# Sizing up a nanobody, one step at a time

The surface this nanobody covers is mostly strand, with hydrophobic side chains lying near charged ones and loops at its edges. It belongs to an AraC-type arabinose-binding/dimerisation domain-containing protein from Paenibacillaceae.

Target: MKLFNLESHLHEKDKYMAPLTAFEKTKVVQIQLTAGNGIPDHMANADLLIVVQKGIVVFEVAGERVELTPSQMLYMEPKEQHSLQAVDDVELLLIRVER

Starting nanobody: EVQLLESGGGLVQAGDSLRLSCAASGRTFRLAIMGWFRQAPGKEREFVAAINLLLDITYYADSVKGRFTISRDNAKNTVYLQMNSLKPEDTAIYYCAAARDIRGGGYYRPEDYDYWGQGTQVTVSS

Predicted structure:
Amino acid sequence: MKLFNLESHLHEKDKYMAPLTAFEKTKVVQIQLTAGNGIPDHMANADLLIVVQKGIVVFEVAGERVELTPSQMLYMEPKEQHSLQAVDDVELLLIRVER
Amino acid sequence: EVQLLESGGGLVQAGDSLRLSCAASGRTFRLAIMGWFRQAPGKEREFVAAINLLLDITYYADSVKGRFTISRDNAKNTVYLQMNSLKPEDTAIYYCAAARDIRGGGYYRPEDYDYWGQGTQVTVSS
Repeated sequence: MKLFNLESHLHEKDKYMAPLTAFEKTKVVQIQLTAGNGIPDHMANADLLIVVQKGIVVFEVAGERVELTPSQMLYMEPKEQHSLQAVDDVELLLIRVER
Repeated sequence: EVQLLESGGGLVQAGDSLRLSCAASGRTFRLAIMGWFRQAPGKEREFVAAINLLLDITYYADSVKGRFTISRDNAKNTVYLQMNSLKPEDTAIYYCAAARDIRGGGYYRPEDYDYWGQGTQVTVSS
């Protein structure tokens, strides 16, 4: 069993990205963005699950705009092009599963 | 911790290609970014290319865009730098670097990297 304490780094930096854990073909990534900051268009060769801990983030996925809150989870298939921008300070987990 | 080992350097002529490899070992699951820097005699270490291992985003210095390509092997903890259309100005020691997190625009500054390889010499003769 491993317990992970999810700490905010936004008091120090406007962006933070780091791996939290990995097992088999799965990697869990911590991503934190201050309001107005984002990550430009990119794609992954993996299945992606997004869980928001705090705040609101907008994803654009293949031209479709999706607003993601802590009560929602987003799934993206491999090679779906996407970008994201924080509406307010956001803390999220990216779960990346390689096929 | 993490050890980085570069390979693939050598002496080539202008217009030739080389492929550099950087093998990471140790606690590599902690890595967020890997990149390449280079240092010519009498100059400061400069950014060449990097790959965000979490998001698969690549970055390049303006001087190498269109000629160099950074990539990684998903099954190995290895990053590659394919260097095409080499010029004498590309002559340098090439260093692999890695970091445990990405903060702000922290891909182009050497001080934002936690681990460094020993370097591999690339010499491009005219």

All structures and binding effects here are computed, not measured, and may be mistaken. Residues are numbered sequentially along each chain, not by an antibody scheme. Each step mutates the incumbent, the best binder so far, and is compared with it.

## 1. Gly105Asp

Q: The binder's Gly105, in CDR3, has no lasting contact with the target. What does an aspartate do here?

A: It brings a predicted gain, and this design becomes the incumbent. Asp105 forms a salt bridge with the target's Lys15. The likely benefit is an opposite charge placed where glycine offers no side chain.

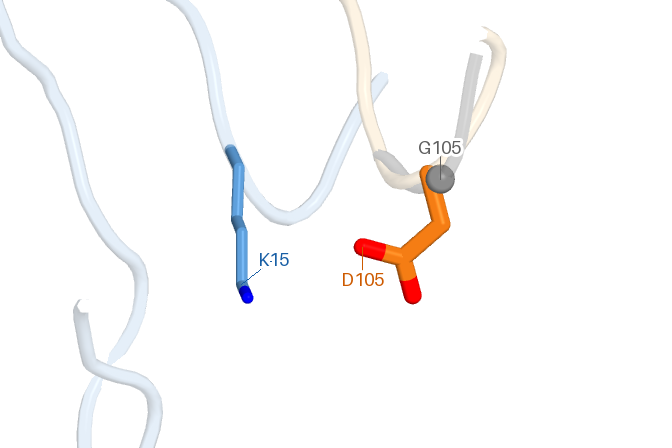
Gly105Asp beside Lys15, with the old residue in gray, the new one in orange and the target's residues in blue. In every panel, a dashed line is a polar contact in that particular model; the text counts only contacts that most of the models share.

## 2. Leu54Val

Q: Leu54, in CDR2, rests against the target's Met17, Ala18, Pro19 and Val29, and its backbone hydrogen-bonds to Arg96. How does valine compare?

A: It ranks lower. Val54 keeps the hydrogen bond but loses Ala18. The shorter side chain probably fills this hydrophobic patch less well. New contacts elsewhere do not compensate: binder Ala32 and Ile102 meet target Pro19 and Met17, respectively, and binder Asn74 hydrogen-bonds to target Glu98.

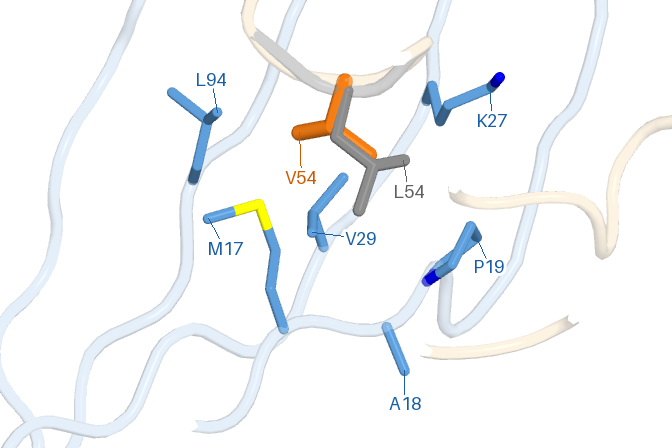
Leu54Val among the target's Met17, Ala18, Pro19 and Val29.

## 3. Leu54Phe/Arg103Leu

Q: Leu54 occupies that hydrophobic patch. Arg103, in CDR3, forms a salt bridge with the target's Glu12 and lies against Lys13 and Tyr16. What follows from phenylalanine at 54 and leucine at 103?

A: The pair is strongly disfavored by the calculation. Phe54 keeps leucine's contacts and also reaches the target's Lys27. Leu103 retains the packing but cannot pair with Glu12, and binder Asp101 leaves target Tyr16. The lost bridge and an awkward ring are both plausible causes.

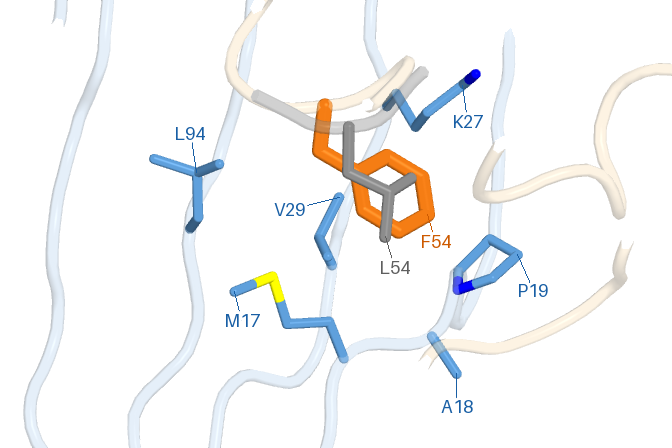
Leu54Phe with the target's Met17, Ala18, Pro19, Lys27 and Val29.

## 4. Asp101Ala/Gly106Asp

Q: In CDR3, Asp101 lies against the target's Tyr16 and Ala18, while Gly106 has no stable partner. What if the first becomes alanine and the second aspartate?

A: The design ranks higher and takes over as the incumbent. Ala101 still touches Tyr16, and Asp106 forms a salt bridge with the target's Lys13. The loop plausibly benefits from trading a carboxylate with no charged partner for a paired one, though neither mutation is tested alone.

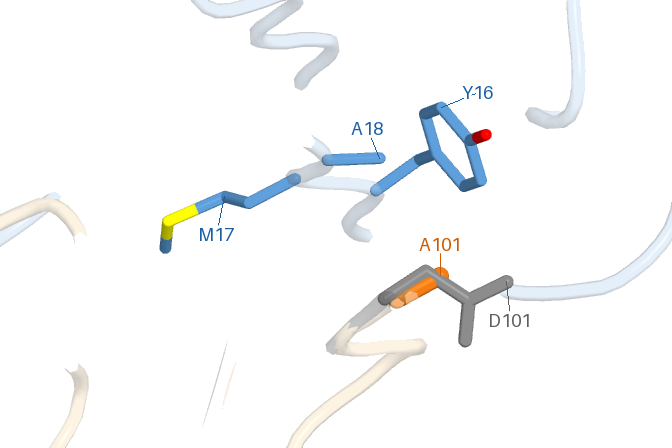
Asp101Ala next to the target's Tyr16, Met17 and Ala18.

## 5. Phe29Met/Leu54Tyr/Leu55Ile

Q: Phe29, in CDR1, grazes the target's Pro19, Ala22 and Lys27. Leu54 covers its patch, and Leu55 contacts the target's Met17, Ile39 and His42. How do methionine, tyrosine and isoleucine fare in their places?

A: The result is a large predicted loss. Met29 settles against Ala22 and Ile55 keeps the same partners, but Tyr54 gives up Met17 and Ala18 while reaching Lys27. A poorly seated ring at 54 is the leading suspect, although the other mutations may contribute.

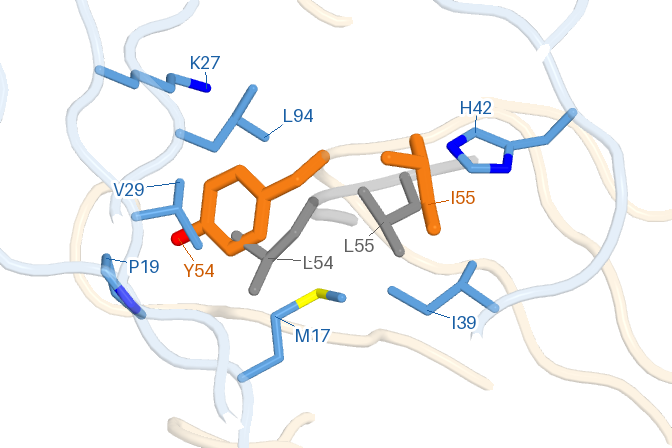
Leu54Tyr/Leu55Ile with the target's Met17, Pro19, Lys27, Val29, Ile39 and His42.

## 6. Arg103Asp

Q: Arg103 pairs with the target's Glu12 and leans on Lys13 and Tyr16. What does reversing its charge do?

A: The calculation disfavors it. Asp103 touches only Lys13, losing both the salt bridge and the Tyr16 contact. Arginine's length and positive tip appear to suit this spot, whereas aspartate is short and shares the charge of Glu12.

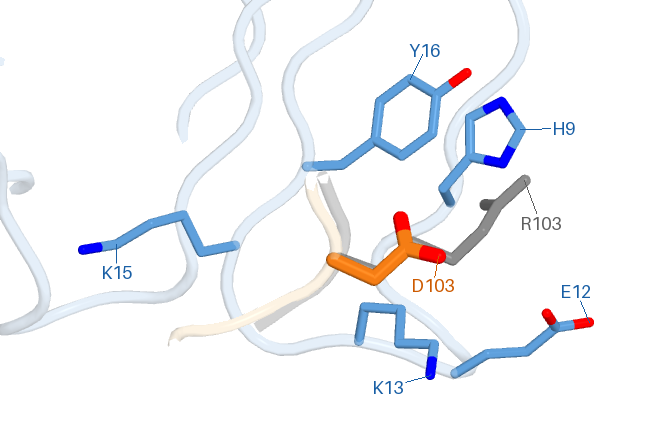
Arg103Asp near the target's Glu12, Lys13, Lys15 and Tyr16.

## 7. Phe29Tyr/Ile102Asp

Q: Phe29 only skims the target, and Ile102, in CDR3, makes a backbone-to-backbone hydrogen bond with the target's Met17. What happens with tyrosine at 29 and aspartate at 102?

A: This design ranks far lower. Tyr29 just brushes Pro19, and Asp102 keeps the backbone bond. However, the target's Lys15 loses its backbone bond to binder Gly104 and its salt bridge to binder Asp105. A charge beside hydrophobic Met17 may unsettle the loop, though Tyr29 cannot be cleared.

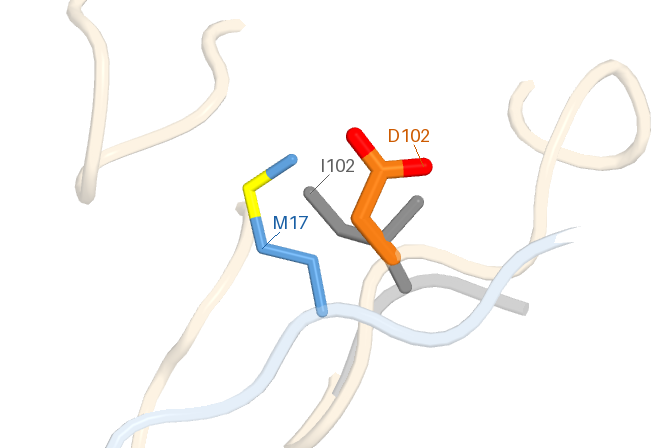
Ile102Asp beside the target's Met17.

## 8. Phe29Ser/Arg30Glu/Asp112Met

Q: Phe29 and Arg30 make only glancing contact around the target's Pro19, and Asp112, in CDR3, has no persistent contact. What do serine, glutamate and methionine bring?

A: The combination is favored by the calculation and becomes the incumbent. Ser29 and Glu30 merely graze Pro19, and Met112 has no regular partner. The contacts do not explain the gain, and no single mutation can claim it.

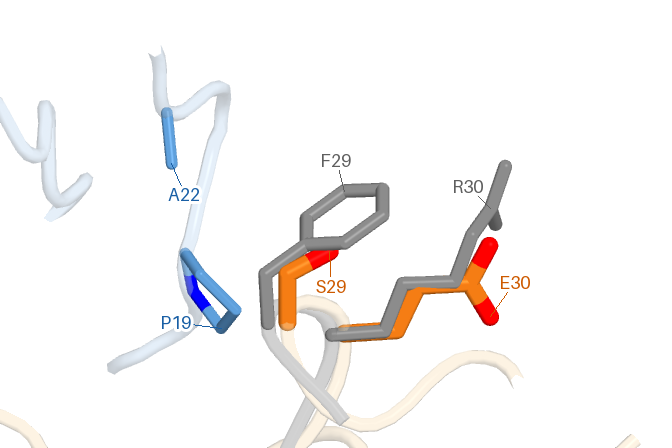
Phe29Ser/Arg30Glu near the target's Pro19 and Ala22.

## 9. Glu30Ile/Asp105Gly/Asp106Gly

Q: Glu30 skims the target's Pro19, while Asp105 and Asp106 pair with its Lys15 and Lys13. How does the binder fare with isoleucine at 30 and both glycines restored?

A: It shows a predicted loss. Ile30 remains peripheral, both salt bridges vanish, and binder Leu55 leaves target His42. The missing charge pairs are the likeliest cause, in keeping with step 1.

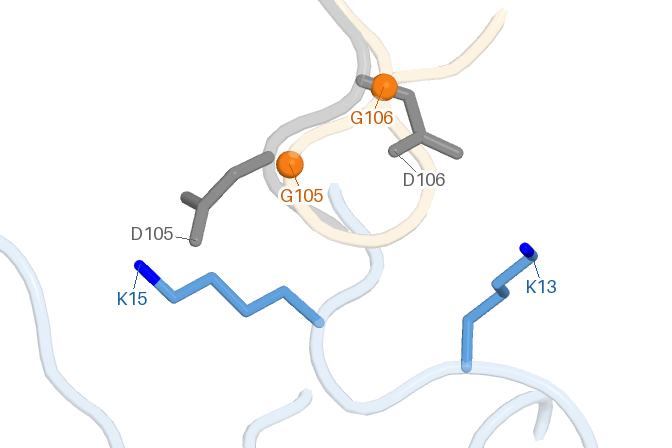
Asp105Gly/Asp106Gly with the target's Lys13 and Lys15.

## 10. Leu54Ile/Arg100Ser/Ile102Trp

Q: Leu54 fills its patch and bonds to the target's Arg96, Arg100 in CDR3 brushes target Ala18 and Pro19, and Ile102 bonds to the Met17 backbone. What comes of isoleucine, serine and tryptophan here?

A: The variant ranks below the incumbent. Ile54 keeps the packing but loses the backbone hydrogen bond to Arg96. Ser100 stays marginal, and Trp102 adds packing against Met17. Branching close to the backbone may make position 54 sit differently, but its share of the loss is uncertain.

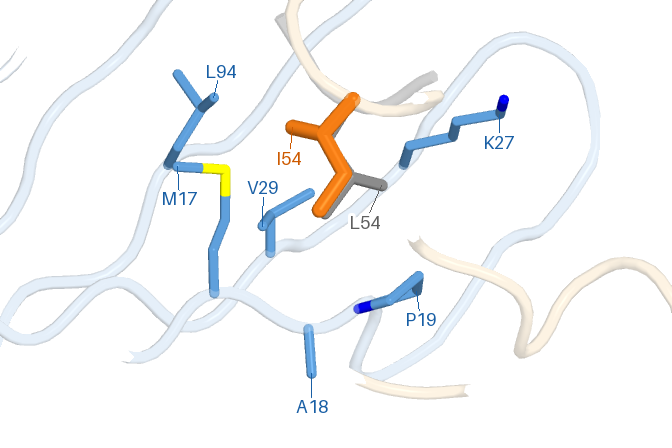
Leu54Ile among the target's Met17, Ala18, Pro19 and Val29.

## 11. Asp105Arg

Q: Asp105 forms a salt bridge with the target's Lys15. How does arginine do in its place?

A: It is disfavored by the calculation. Arg105 finds no lasting contact, and its positive charge cannot pair with lysine. Since aspartate outranks both glycine and arginine, negative charge seems to be what matters here.

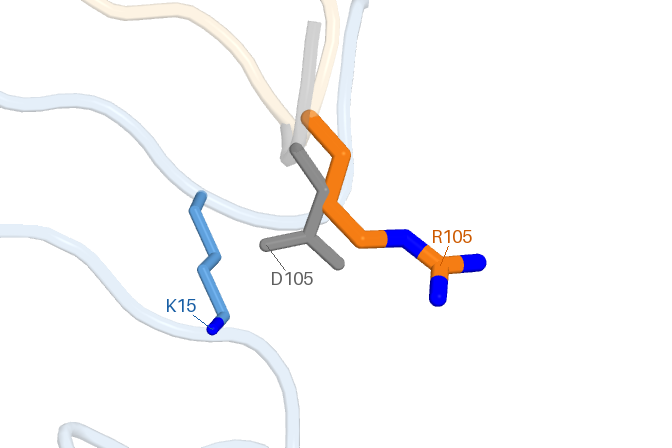
Asp105Arg beside the target's Lys15.

## 12. Ser29Phe/Ile102Phe/Gly104Tyr

Q: Ser29 grazes the target's Pro19, while Ile102 and Gly104 hydrogen-bond, backbone to backbone, with its Met17 and Lys15. What if all three become aromatic?

A: A large predicted loss follows. Phe29 stays peripheral and Phe102 adds packing on Met17, but Tyr104 loses the bond to Lys15. The salt bridges from binder Arg103 and Asp106 also break, and binder Leu55 leaves target His42. Glycine may permit a close approach or backbone shape that tyrosine cannot, though this step does not isolate it.

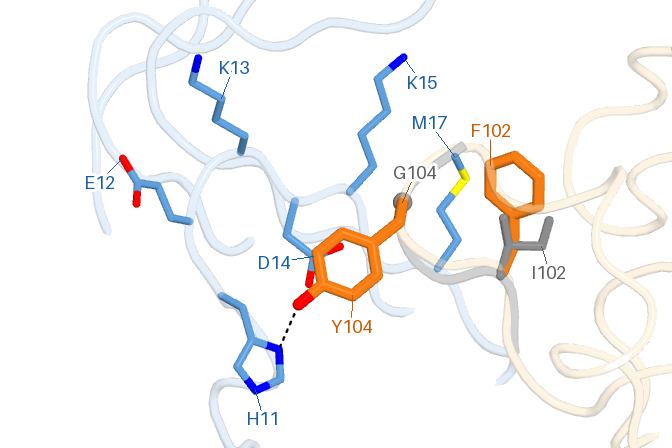
Gly104Tyr/Ile102Phe along the target's Glu12, Lys13, Asp14, Lys15 and Met17.

## 13. Ser29Arg/Leu54Phe/Arg103Gly

Q: Ser29 sits at the edge by the target's Pro19, Leu54 covers the hydrophobic patch, and Arg103 engages target Glu12, Lys13 and Tyr16. How do arginine, phenylalanine and glycine compare?

A: They rank much lower. Arg29 reaches the target's Ala22 and Phe54 keeps leucine's partners, but Gly103 loses the salt bridge and the packing. The binder's framework Arg72 also comes near the like-charged target Lys27. As in step 3, losing Arg103 probably hurts, and the ring may add to the cost.

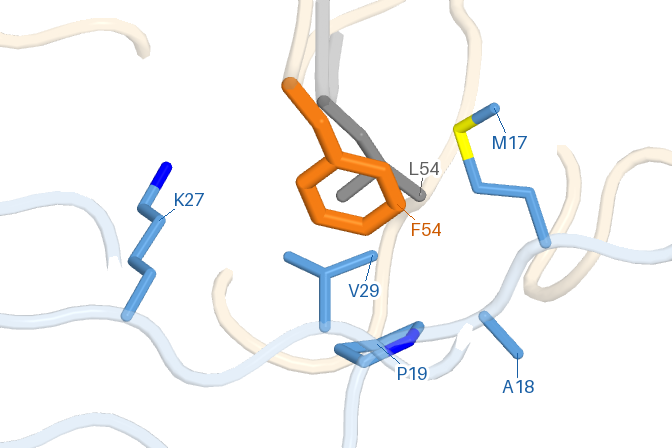
Leu54Phe with the target's Met17, Ala18, Pro19, Lys27 and Val29.

## 14. Asn52Tyr/Ile102Ala

Q: Asn52, in CDR2, lightly touches the target's Met17, whose backbone bonds to binder Ile102. What do tyrosine at 52 and alanine at 102 achieve?

A: The calculation disfavors the pair. Both new residues lie against Met17, and the backbone bond survives. Binder Leu54 and Ile57 also pick up target Lys27 and Pro40, respectively. These added contacts leave the loss unexplained.

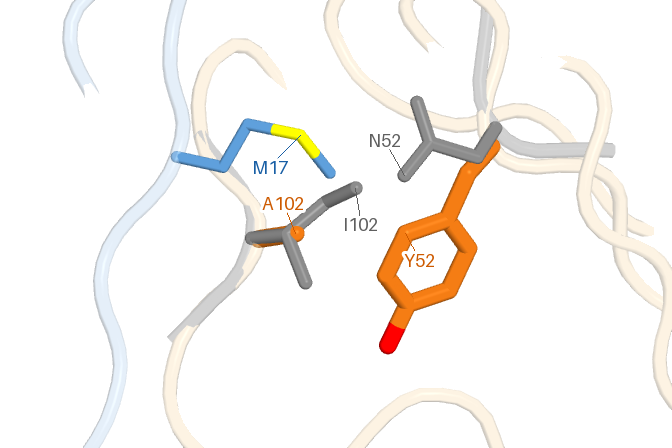
Ile102Ala/Asn52Tyr around the target's Met17.

## 15. Leu55Tyr/Ile102Val

Q: Leu55 contacts the target's Met17, Ile39 and His42, and Ile102 bonds to the Met17 backbone. What is the effect of tyrosine at 55 with valine at 102?

A: The design ranks lower. Tyr55 keeps leucine's partners, extends to the target's Ile31, His82, Leu84 and Leu94, and hydrogen-bonds to His82. Val102 preserves the backbone bond. The contacts offer no clear reason; burying the larger ring may carry a cost, or valine may be responsible.

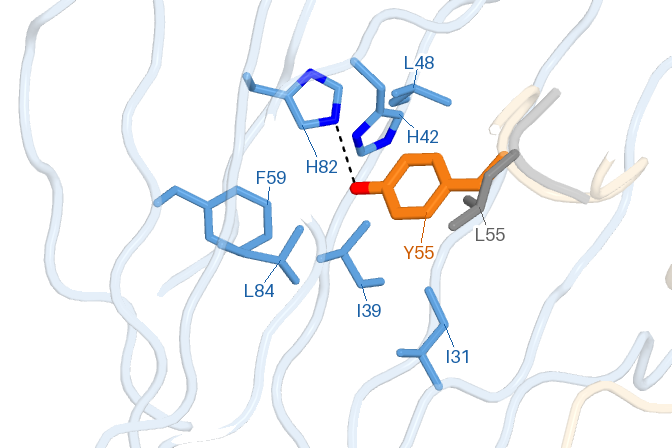
Leu55Tyr among the target's Ile31, Ile39, His42, His82 and Leu84.

## 16. Leu54Arg/Asp106Glu

Q: Leu54 sits on the hydrophobic patch with its backbone bonded to the target's Arg96, and Asp106 pairs with target Lys13. What do arginine at 54 and glutamate at 106 do?

A: They are heavily disfavored, and the calculation cannot place the binder reliably, so no new contacts can be assigned. Glutamate preserves the charge at 106, which makes Arg54 the likelier cause: it would put a positive charge on a hydrophobic surface near the target's Lys27 and Arg96.

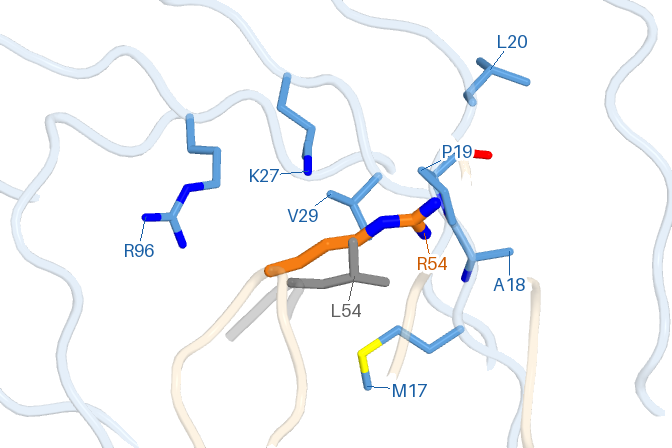
Leu54Arg laid onto the earlier design's pose, near the target's Met17, Pro19, Lys27, Val29 and Arg96.

## The resulting design and its lessons

The best design comes from step 8 and carries Phe29Ser/Arg30Glu/Asp101Ala/Gly105Asp/Gly106Asp/Asp112Met. It ranks far higher than the start, and its interface is predicted with confidence.

Final nanobody: EVQLLESGGGLVQAGDSLRLSCAASGRTSELAIMGWFRQAPGKEREFVAAINLLLDITYYADSVKGRFTISRDNAKNTVYLQMNSLKPEDTAIYYCAAARAIRGDDYYRPEMYDYWGQGTQVTVSS

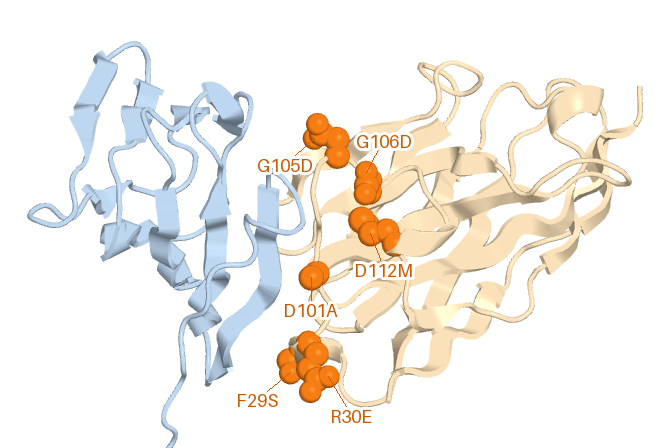
The whole final complex, with the target in pale blue, the binder in pale orange and the side chains that differ from the start as orange spheres.

In the binder's CDR2, the predictions favor leucine at 54, covering the target's Met17, Ala18, Pro19 and Val29 with a backbone bond to Arg96. They also favor keeping Leu55 against target Met17, Ile39 and His42. Binder Asp56 pairs with Arg96 and Ile57 rests on His42, though neither is varied.

In CDR3, they favor keeping Ile102 and Gly104, whose backbones bond to the target's Met17 and Lys15, with matched charges nearby: binder Arg103 for target Glu12, Asp105 for Lys15 and, less directly tested, Asp106 for Lys13. A small alanine suffices at 101. The best design also carries Ser29, Glu30 and Met112, for reasons the contacts do not reveal.

The predictions argue against reversing the charge at binder positions 103 or 105 and against shortening Leu54. Combined mutations also warn against rings, isoleucine or arginine at 54, aspartate at 102 and bulk at 104. On this target, extra contacts alone are a poor guide to a predicted gain.